Client: The target is a lysozyme inhibitor LprI family protein from Sphingomonadaceae: MLSALLLLLAQDKPIDCDKDQSQLALNICADEAFQAADAALNRQWGISYARMKALDFSYDKDRREGDRSLGYAPALLESQRAWLKYRGAQCAVEGQYMRGGSGEPMLYSTCMAGLTRDRTNFLAKLLEDR

The starting nanobody, numbered sequentially along its chain, is: QVQLVESGGGSVQAGGSLRLSCAASGNIFGIIFLGWFRQAPGKEREGVAALIRGALLTYYADSVKGRFTVSLDNAKNTVYLQMNSLKPEDTALYYCAAQVFTNFLGPLNPAAYNYWGQGTQVTVSA

Modelled complex:
Amino acid sequence: MLSALLLLLAQDKPIDCDKDQSQLALNICADEAFQAADAALNRQWGISYARMKALDFSYDKDRREGDRSLGYAPALLESQRAWLKYRGAQCAVEGQYMRGGSGEPMLYSTCMAGLTRDRTNFLAKLLEDR
Amino acid sequence: QVQLVESGGGSVQAGGSLRLSCAASGNIFGIIFLGWFRQAPGKEREGVAALIRGALLTYYADSVKGRFTVSLDNAKNTVYLQMNSLKPEDTALYYCAAQVFTNFLGPLNPAAYNYWGQGTQVTVSA
């Protein structure tokens, strides 16, 4: 049974990511930065994947006999699946620098945010090479 | 080993602007915090602005908030400090610093930082 004091503290104390430099705040704010980056990635993925499918559709209209190329969209999808596994694994490695310490979540989330932003930029750049 | 090279210091009149640059090179893997610090004659070194590299979270001393902006050009590994509405009180030697996977102290605490640049002088006249 949670105490009334514990419930009140959980409800009443939003983190100010502009000012609060405690390790708890840094962990939370880095996770929020990752969540925002992940949302941006998901939006960009939809755009980039749909474009790759459209390119494949155009290519398939004129596909020559014997052409067994995979296509842009299936290749990008496999690349995205591999990258998602890489993101989690790489950032787990970076978190180990503070293994057992209260700063491990910050290192993990900071890595996750950065890699995710970089991937979003990559997916956007694919559209420029049409 | 990380090398930090500051540039952009100089003299301006009160109300003016300057932009400091700090290019990071060497073994930059693992840099978490990039920060700007300053030391005026007879005072202790103090944190001015800092960012968390991957998350791009930014922190400012109360005395500069709203006037100074820290930013990162990740492609150039260069951190900037845009200083607007400068005051004589901003006169100091400004340092760039980096924190690599070490015991955590807050991003504006100079004791948290492993690597330091040589400093660049900023002088603001009335």

All structures and binding outcomes here are computed predictions, not measurements.

What does replacing the binder's Leu57 with Ile do?

Consultant: Leu57, in CDR2, rests against the target's Cys29. The candidate is a poorer predicted binder and has no reliable pose. Ile branches closer to the backbone, which may fit less well here. The starting sequence remains the working design.

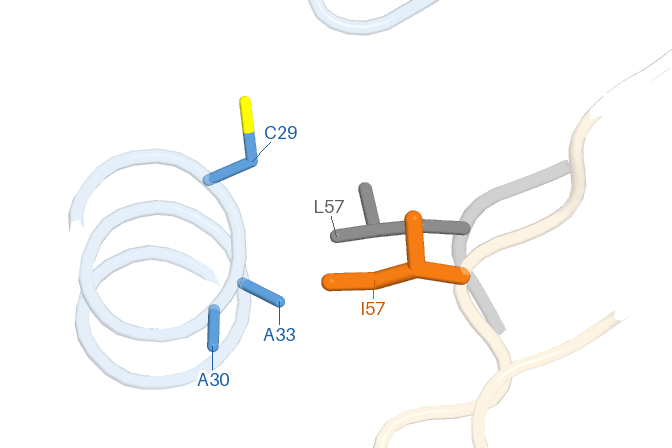
Leu57 to Ile near target Cys29, Ala30 and Ala33, with the old side chain gray, the new one orange and target residues blue. Here and below, any dashes link polar atoms that lie close in one sampled model; some don't hold up in repeat predictions, and the text doesn't count them.

Client: What about Arg53 to Lys with Tyr59 to Phe?

Consultant: Both are in CDR2. Arg53 grazes the target's Arg117, while Tyr59 lies against its Asp18, Gln21 and Leu26. The pair is a predicted loss and is dropped. The charge and the ring are preserved, but without a trustworthy pose I can't say which replacement is responsible.

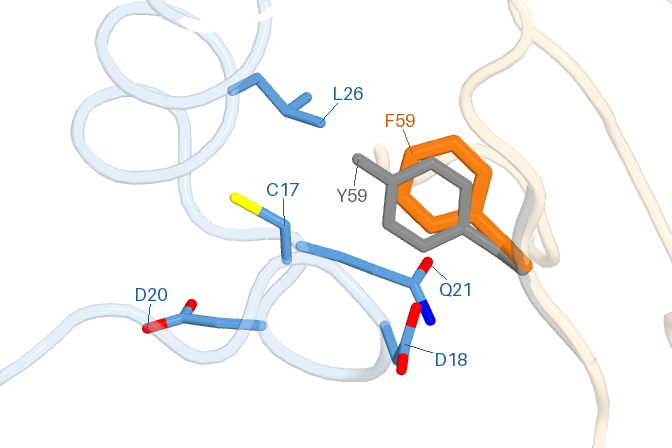
Tyr59 to Phe, overlaid on the earlier design's pose, near target Asp18, Gln21 and Leu26.

Client: And in CDR3, Phe101 to Ile with Gly106 to Thr?

Consultant: Phe101 packs against target Tyr97 and Leu107, and Gly106 just reaches target Gln21. This combination is predicted to be damaging, so the working design stands. Its placement is uncertain. Losing the broad ring could matter, as could putting a branched residue into a flexible loop.

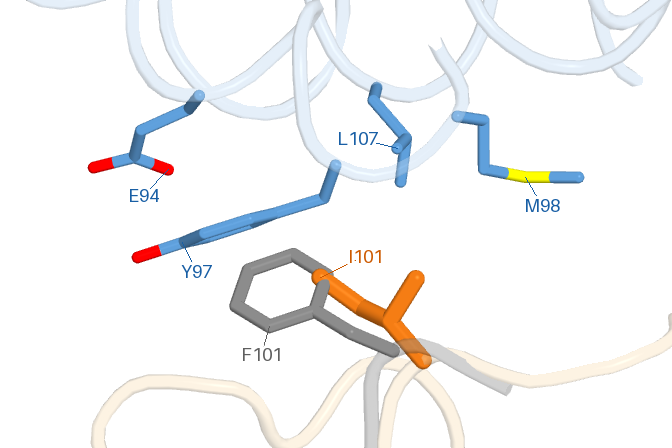
Phe101 to Ile near target Glu94, Tyr97, Met98 and Leu107.

Client: How do Phe29 to Tyr and Gly54 to Arg fare together?

Consultant: Phe29, in CDR1, touches the target's Glu94. Gly54, in CDR2, makes a backbone hydrogen bond to the target's Arg117. The candidate is a better predicted binder and becomes the working design. Tyr29 has no consistent contact, but Arg54 forms a salt bridge with Glu94 and lies along target Thr110 and Cys111. Arginine's long chain and positive tip plausibly suit that surface, though the two replacements aren't separated here.

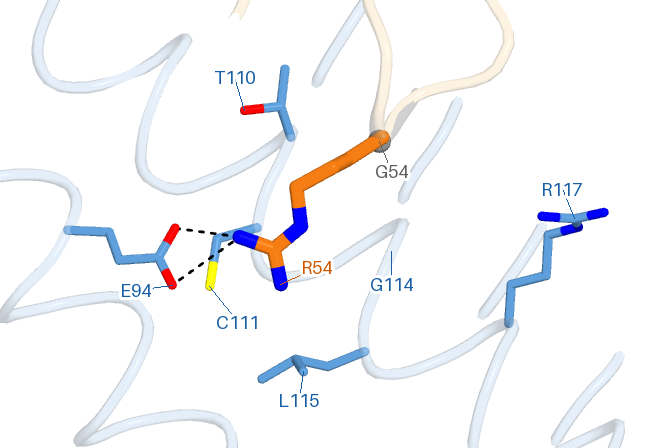
Gly54 to Arg near target Glu94, Thr110, Cys111 and Arg117.

Client: Suppose we then change Arg54 to Gln.

Consultant: That replaces the residue holding the Glu94 salt bridge and touching Thr110 and Cys111. It is predicted to destabilize the complex, so Arg stays. Gln54 contacts target Thr110 and Gly114, with a backbone hydrogen bond to Arg117, but it is shorter and neutral. The comparison suggests that reaching Glu94 with a positive charge matters.

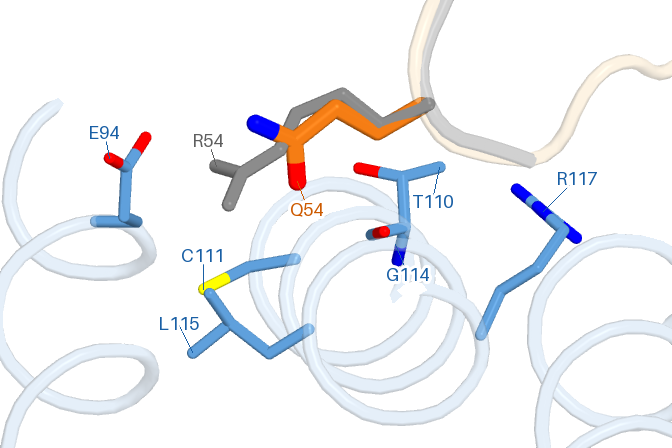
Arg54 to Gln near target Glu94, Thr110, Gly114 and Arg117.

Client: What happens with Gly30 to Phe?

Consultant: Gly30, in CDR1, has no regular contact with the target. Phe is a predicted gain and joins the working design. Its ring settles against target Glu94 and Tyr97, probably covering surface that glycine leaves open. Elsewhere, the binder's Tyr29 meets Glu94, Ile32 meets Thr110, and Thr102 hydrogen-bonds to Gln23, while Ile52 leaves Thr110 and Phe104 leaves Met98.

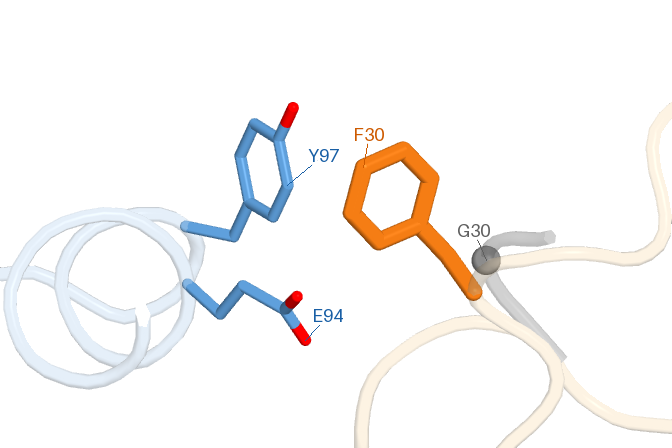
Gly30 to Phe beside target Glu94 and Tyr97.

Client: And Leu108 to Val?

Consultant: Leu108, in CDR3, packs against target Gln21 and hydrogen-bonds to it through the backbone. Val gives a poorer predicted binder and isn't kept. Both Gln21 interactions survive, although the binder's Ile32 loses touch with Thr110. The shorter side chain may support the loop less well, but the local contacts don't explain the result.

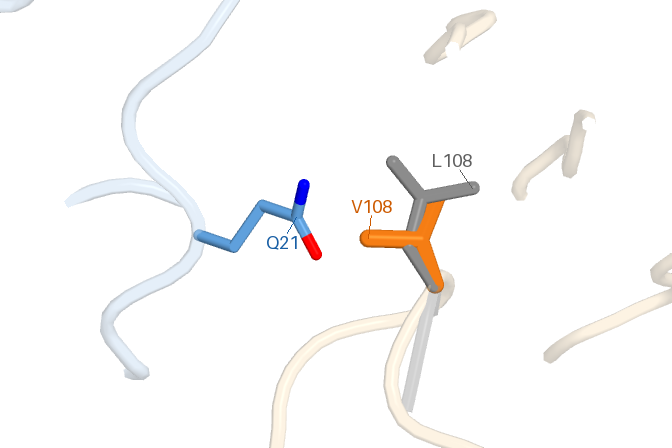
Leu108 to Val beside target Gln21.

Client: What about Gln99 to Asn with Gly106 to Ala?

Consultant: In CDR3, Gln99 makes no lasting target contact, and Gly106 only brushes Gln21. The pair is predicted to be advantageous, and both enter the working design. Asn99 still has no steady partner, while Ala106 packs against Gln21. The binder's Phe101 picks up target Leu107, and Phe104 picks up Met98 and Met106. Binder Ile32 lets go of Thr110, and Thr102 of Gln23 and Met106. Alanine's methyl may fill a small gap and steady the loop, but Asn99 could contribute too.

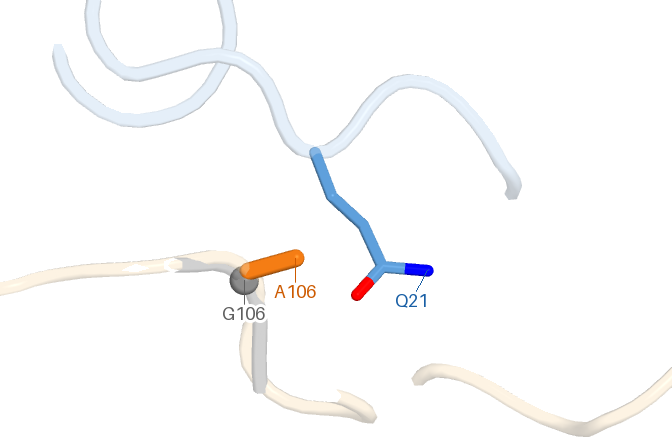
Gly106 to Ala beside target Gln21.

Client: How about Ile52 to Phe with Pro107 to Phe?

Consultant: Ile52, in CDR2, lightly touches target Leu26, Met106 and Thr110. Pro107, in CDR3, sits against Gln21 and Leu26. The result is a large predicted loss, and neither is retained. Phe52 packs against all three of its neighbors plus Ala30. Phe107 keeps Gln21, adding a backbone hydrogen bond, but loses Leu26. The binder's Tyr59 loses Gln21 and Leu26, its Phe33 shifts from Met106 to Leu26, and its Leu57 reaches Cys17. The rings may crowd the area around Leu26, or the loop may need proline's rigidity. New contacts alone don't guarantee a better fit.

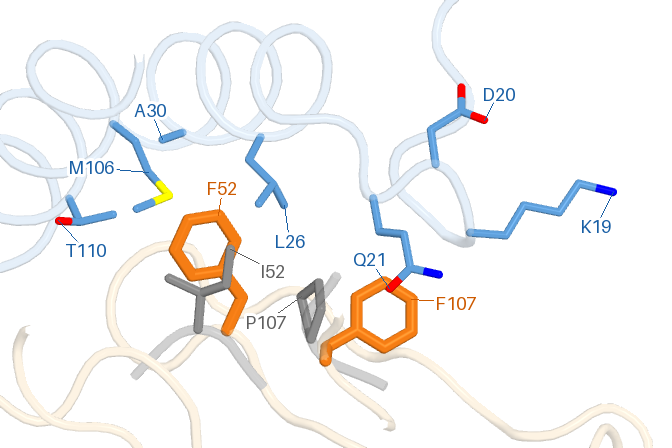
Ile52 to Phe and Pro107 to Phe near target Gln21, Leu26, Ala30, Met106 and Thr110.

Client: And Ile52 to Val with Leu56 to Ser?

Consultant: Ile52 makes those same light contacts, and Leu56, also in CDR2, leans on the target's Arg117. This candidate is predicted to destabilize the complex and is set aside. Val52 packs against Met106 and Thr110, but Ser56 has no steady partner. The binder's Arg54 gains a backbone hydrogen bond with Gly114 while losing Cys111 and its bond to Arg117, and Leu105 takes over target Met98 from Phe104. A looser hold around Arg117 is one possible cause.

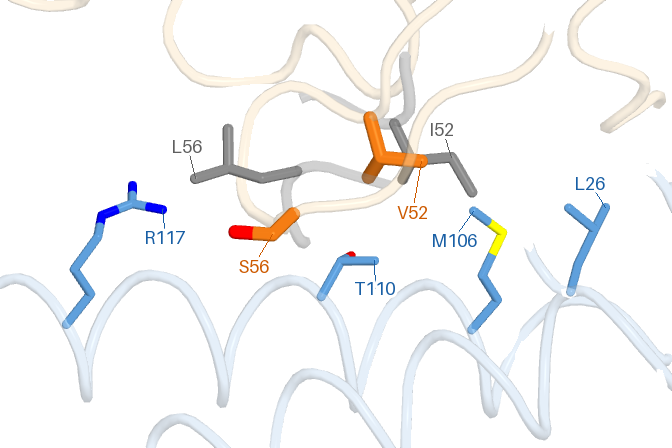
Ile52 to Val and Leu56 to Ser near target Leu26, Met106, Thr110 and Arg117.

Client: What if Leu57 to Ile is paired with Leu108 to Ile?

Consultant: Leu57 touches target Cys29, and Leu108 has its packing and backbone bond with Gln21. The pair is predicted to be tolerated, with no clear advantage, so both leucines stay. The isoleucines preserve those contacts, and the binder's Tyr59 adds Lys19. Ile57 was a predicted loss in the starting sequence, so its effect seems to depend on the rest of the design. At 108, Ile retains the bulk that Val lacks.

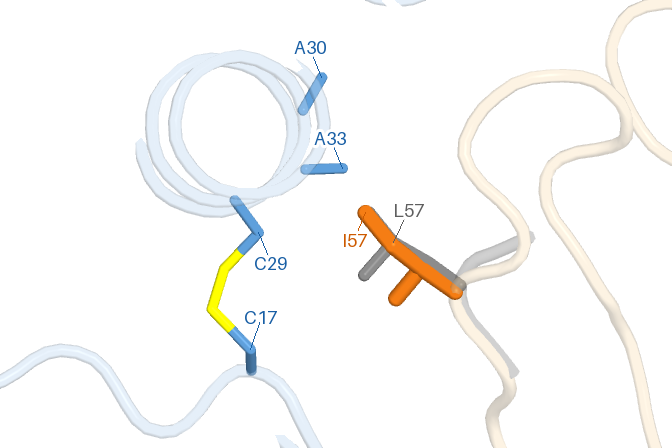
Leu57 to Ile near target Cys17, Cys29, Ala30 and Ala33.

Client: What do Phe30 to Met and Arg54 to Ser do?

Consultant: Both existing residues engage the target's Glu94, Phe30 by packing and Arg54 by its salt bridge. Arg54 also contacts Thr110, Cys111 and, through the backbone, Arg117. The candidate is a far poorer predicted binder and is discarded. No dependable pose emerges. Removing both the ring and the charge probably undermines the grip around Glu94, though their shares can't be separated.

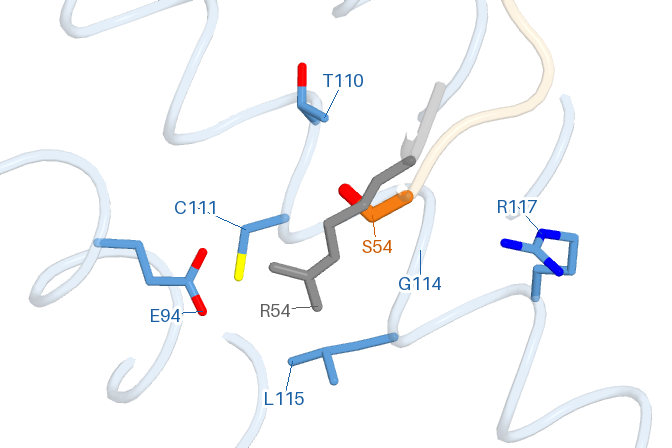
Arg54 to Ser near target Glu94, Thr110, Cys111 and Arg117.

Client: And Leu56 to Ser by itself?

Consultant: Leu56 packs against target Arg117. Ser alone is predicted to be damaging, so Leu remains. Ser56 does hydrogen-bond to Arg117, but a polar bond that competes with water may be worth less than leucine's nonpolar cover. This replacement could also account for the predicted loss when it accompanied Val52.

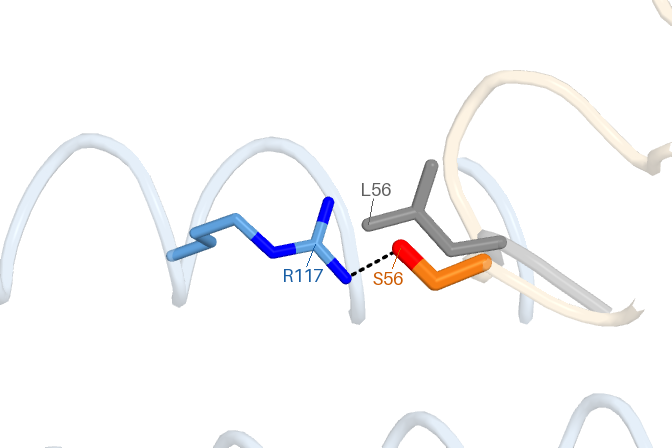
Leu56 to Ser beside target Arg117.

Client: How does Thr102 to Leu do?

Consultant: Thr102, in CDR3, only skims the target's Met98. Predicted binding is essentially unchanged, and the working design keeps Thr. Leu102 also just skims Met98, so its extra hydrophobic surface apparently finds little to cover.

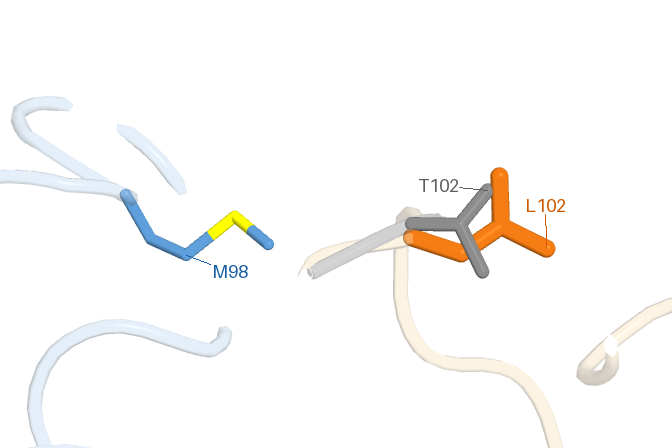
Thr102 to Leu beside target Met98.

Client: What about Phe30 to Tyr with Arg53 to Ile?

Consultant: Phe30 rests on target Glu94, and Arg53 has marginal contact with target Arg117. Together the replacements are a predicted loss and aren't adopted. Neither new residue holds a steady contact. The binder's Phe104 also loses Met98, Met106 and Leu107, while its Leu105 gains Met98 and Gly103, and Arg54 gains Gly114. Either replacement might shift the loops enough to dislodge Phe104 from its hydrophobic patch.

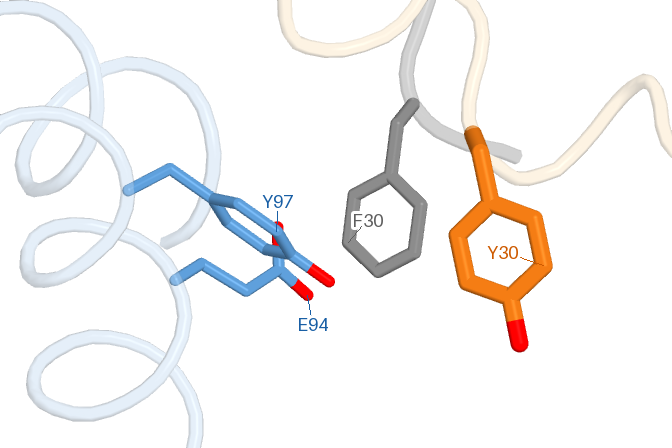
Phe30 to Tyr near target Glu94 and Tyr97.

Client: And Tyr59 to Phe on its own?

Consultant: Tyr59 lies against target Asp18, Gln21 and Leu26. The replacement is predicted to be neutral, so Tyr stays. Phe59 keeps all three contacts and adds Lys19, suggesting that the hydroxyl is dispensable here. That casts suspicion on Lys53 in the earlier pairing, although the surrounding design was different then.

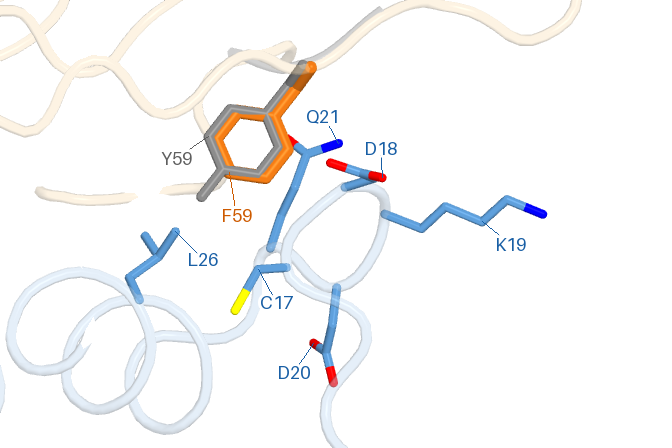
Tyr59 to Phe near target Asp18, Lys19, Gln21 and Leu26.

Client: Which design comes out best overall?

Consultant: The working design carrying Phe29 to Tyr, Gly30 to Phe, Gly54 to Arg, Gln99 to Asn and Gly106 to Ala. It is a far better predicted binder than the start, with moderate confidence in its modelled interface.

Its sequence is: QVQLVESGGGSVQAGGSLRLSCAASGNIYFIIFLGWFRQAPGKEREGVAALIRRALLTYYADSVKGRFTVSLDNAKNTVYLQMNSLKPEDTALYYCAANVFTNFLAPLNPAAYNYWGQGTQVTVSA

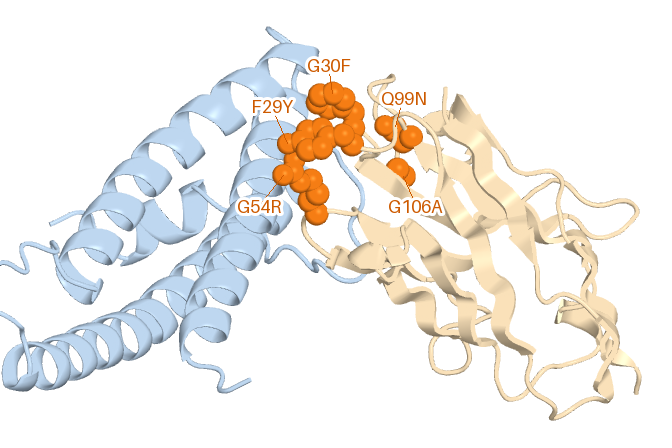
The final complex, with the target pale blue, the binder pale orange and side chains that differ from the start shown as orange spheres.

Client: So what does this target want from a binder?

Consultant: Around the target's Glu94, the predictions favor a long, positive Arg at binder position 54 and a Phe at 30, with Tyr29 adding a hydrogen bond in the final model. They favor nonpolar Leu56 against target Arg117.

The target's hydrophobic helical surface of Tyr97, Met98, Met106 and Leu107 is covered by the binder's Phe101 and Phe104, helped by Ile32 and Phe33, though none of these was replaced alone. Near target Gln21 and Leu26, the favored arrangement is a Tyr or Phe ring at binder position 59, small Ala106 (introduced with Asn99), Pro107, and a leucine-sized residue at 108 whose backbone bonds to Gln21. Position 102 accepts Thr or Leu, and Leu is the safer choice at 57, against target Cys29.

The predictions argue against removing the charge at 54, putting Ser at 56, shrinking 108 to Val, or introducing bulky rings at 52 and 107 together.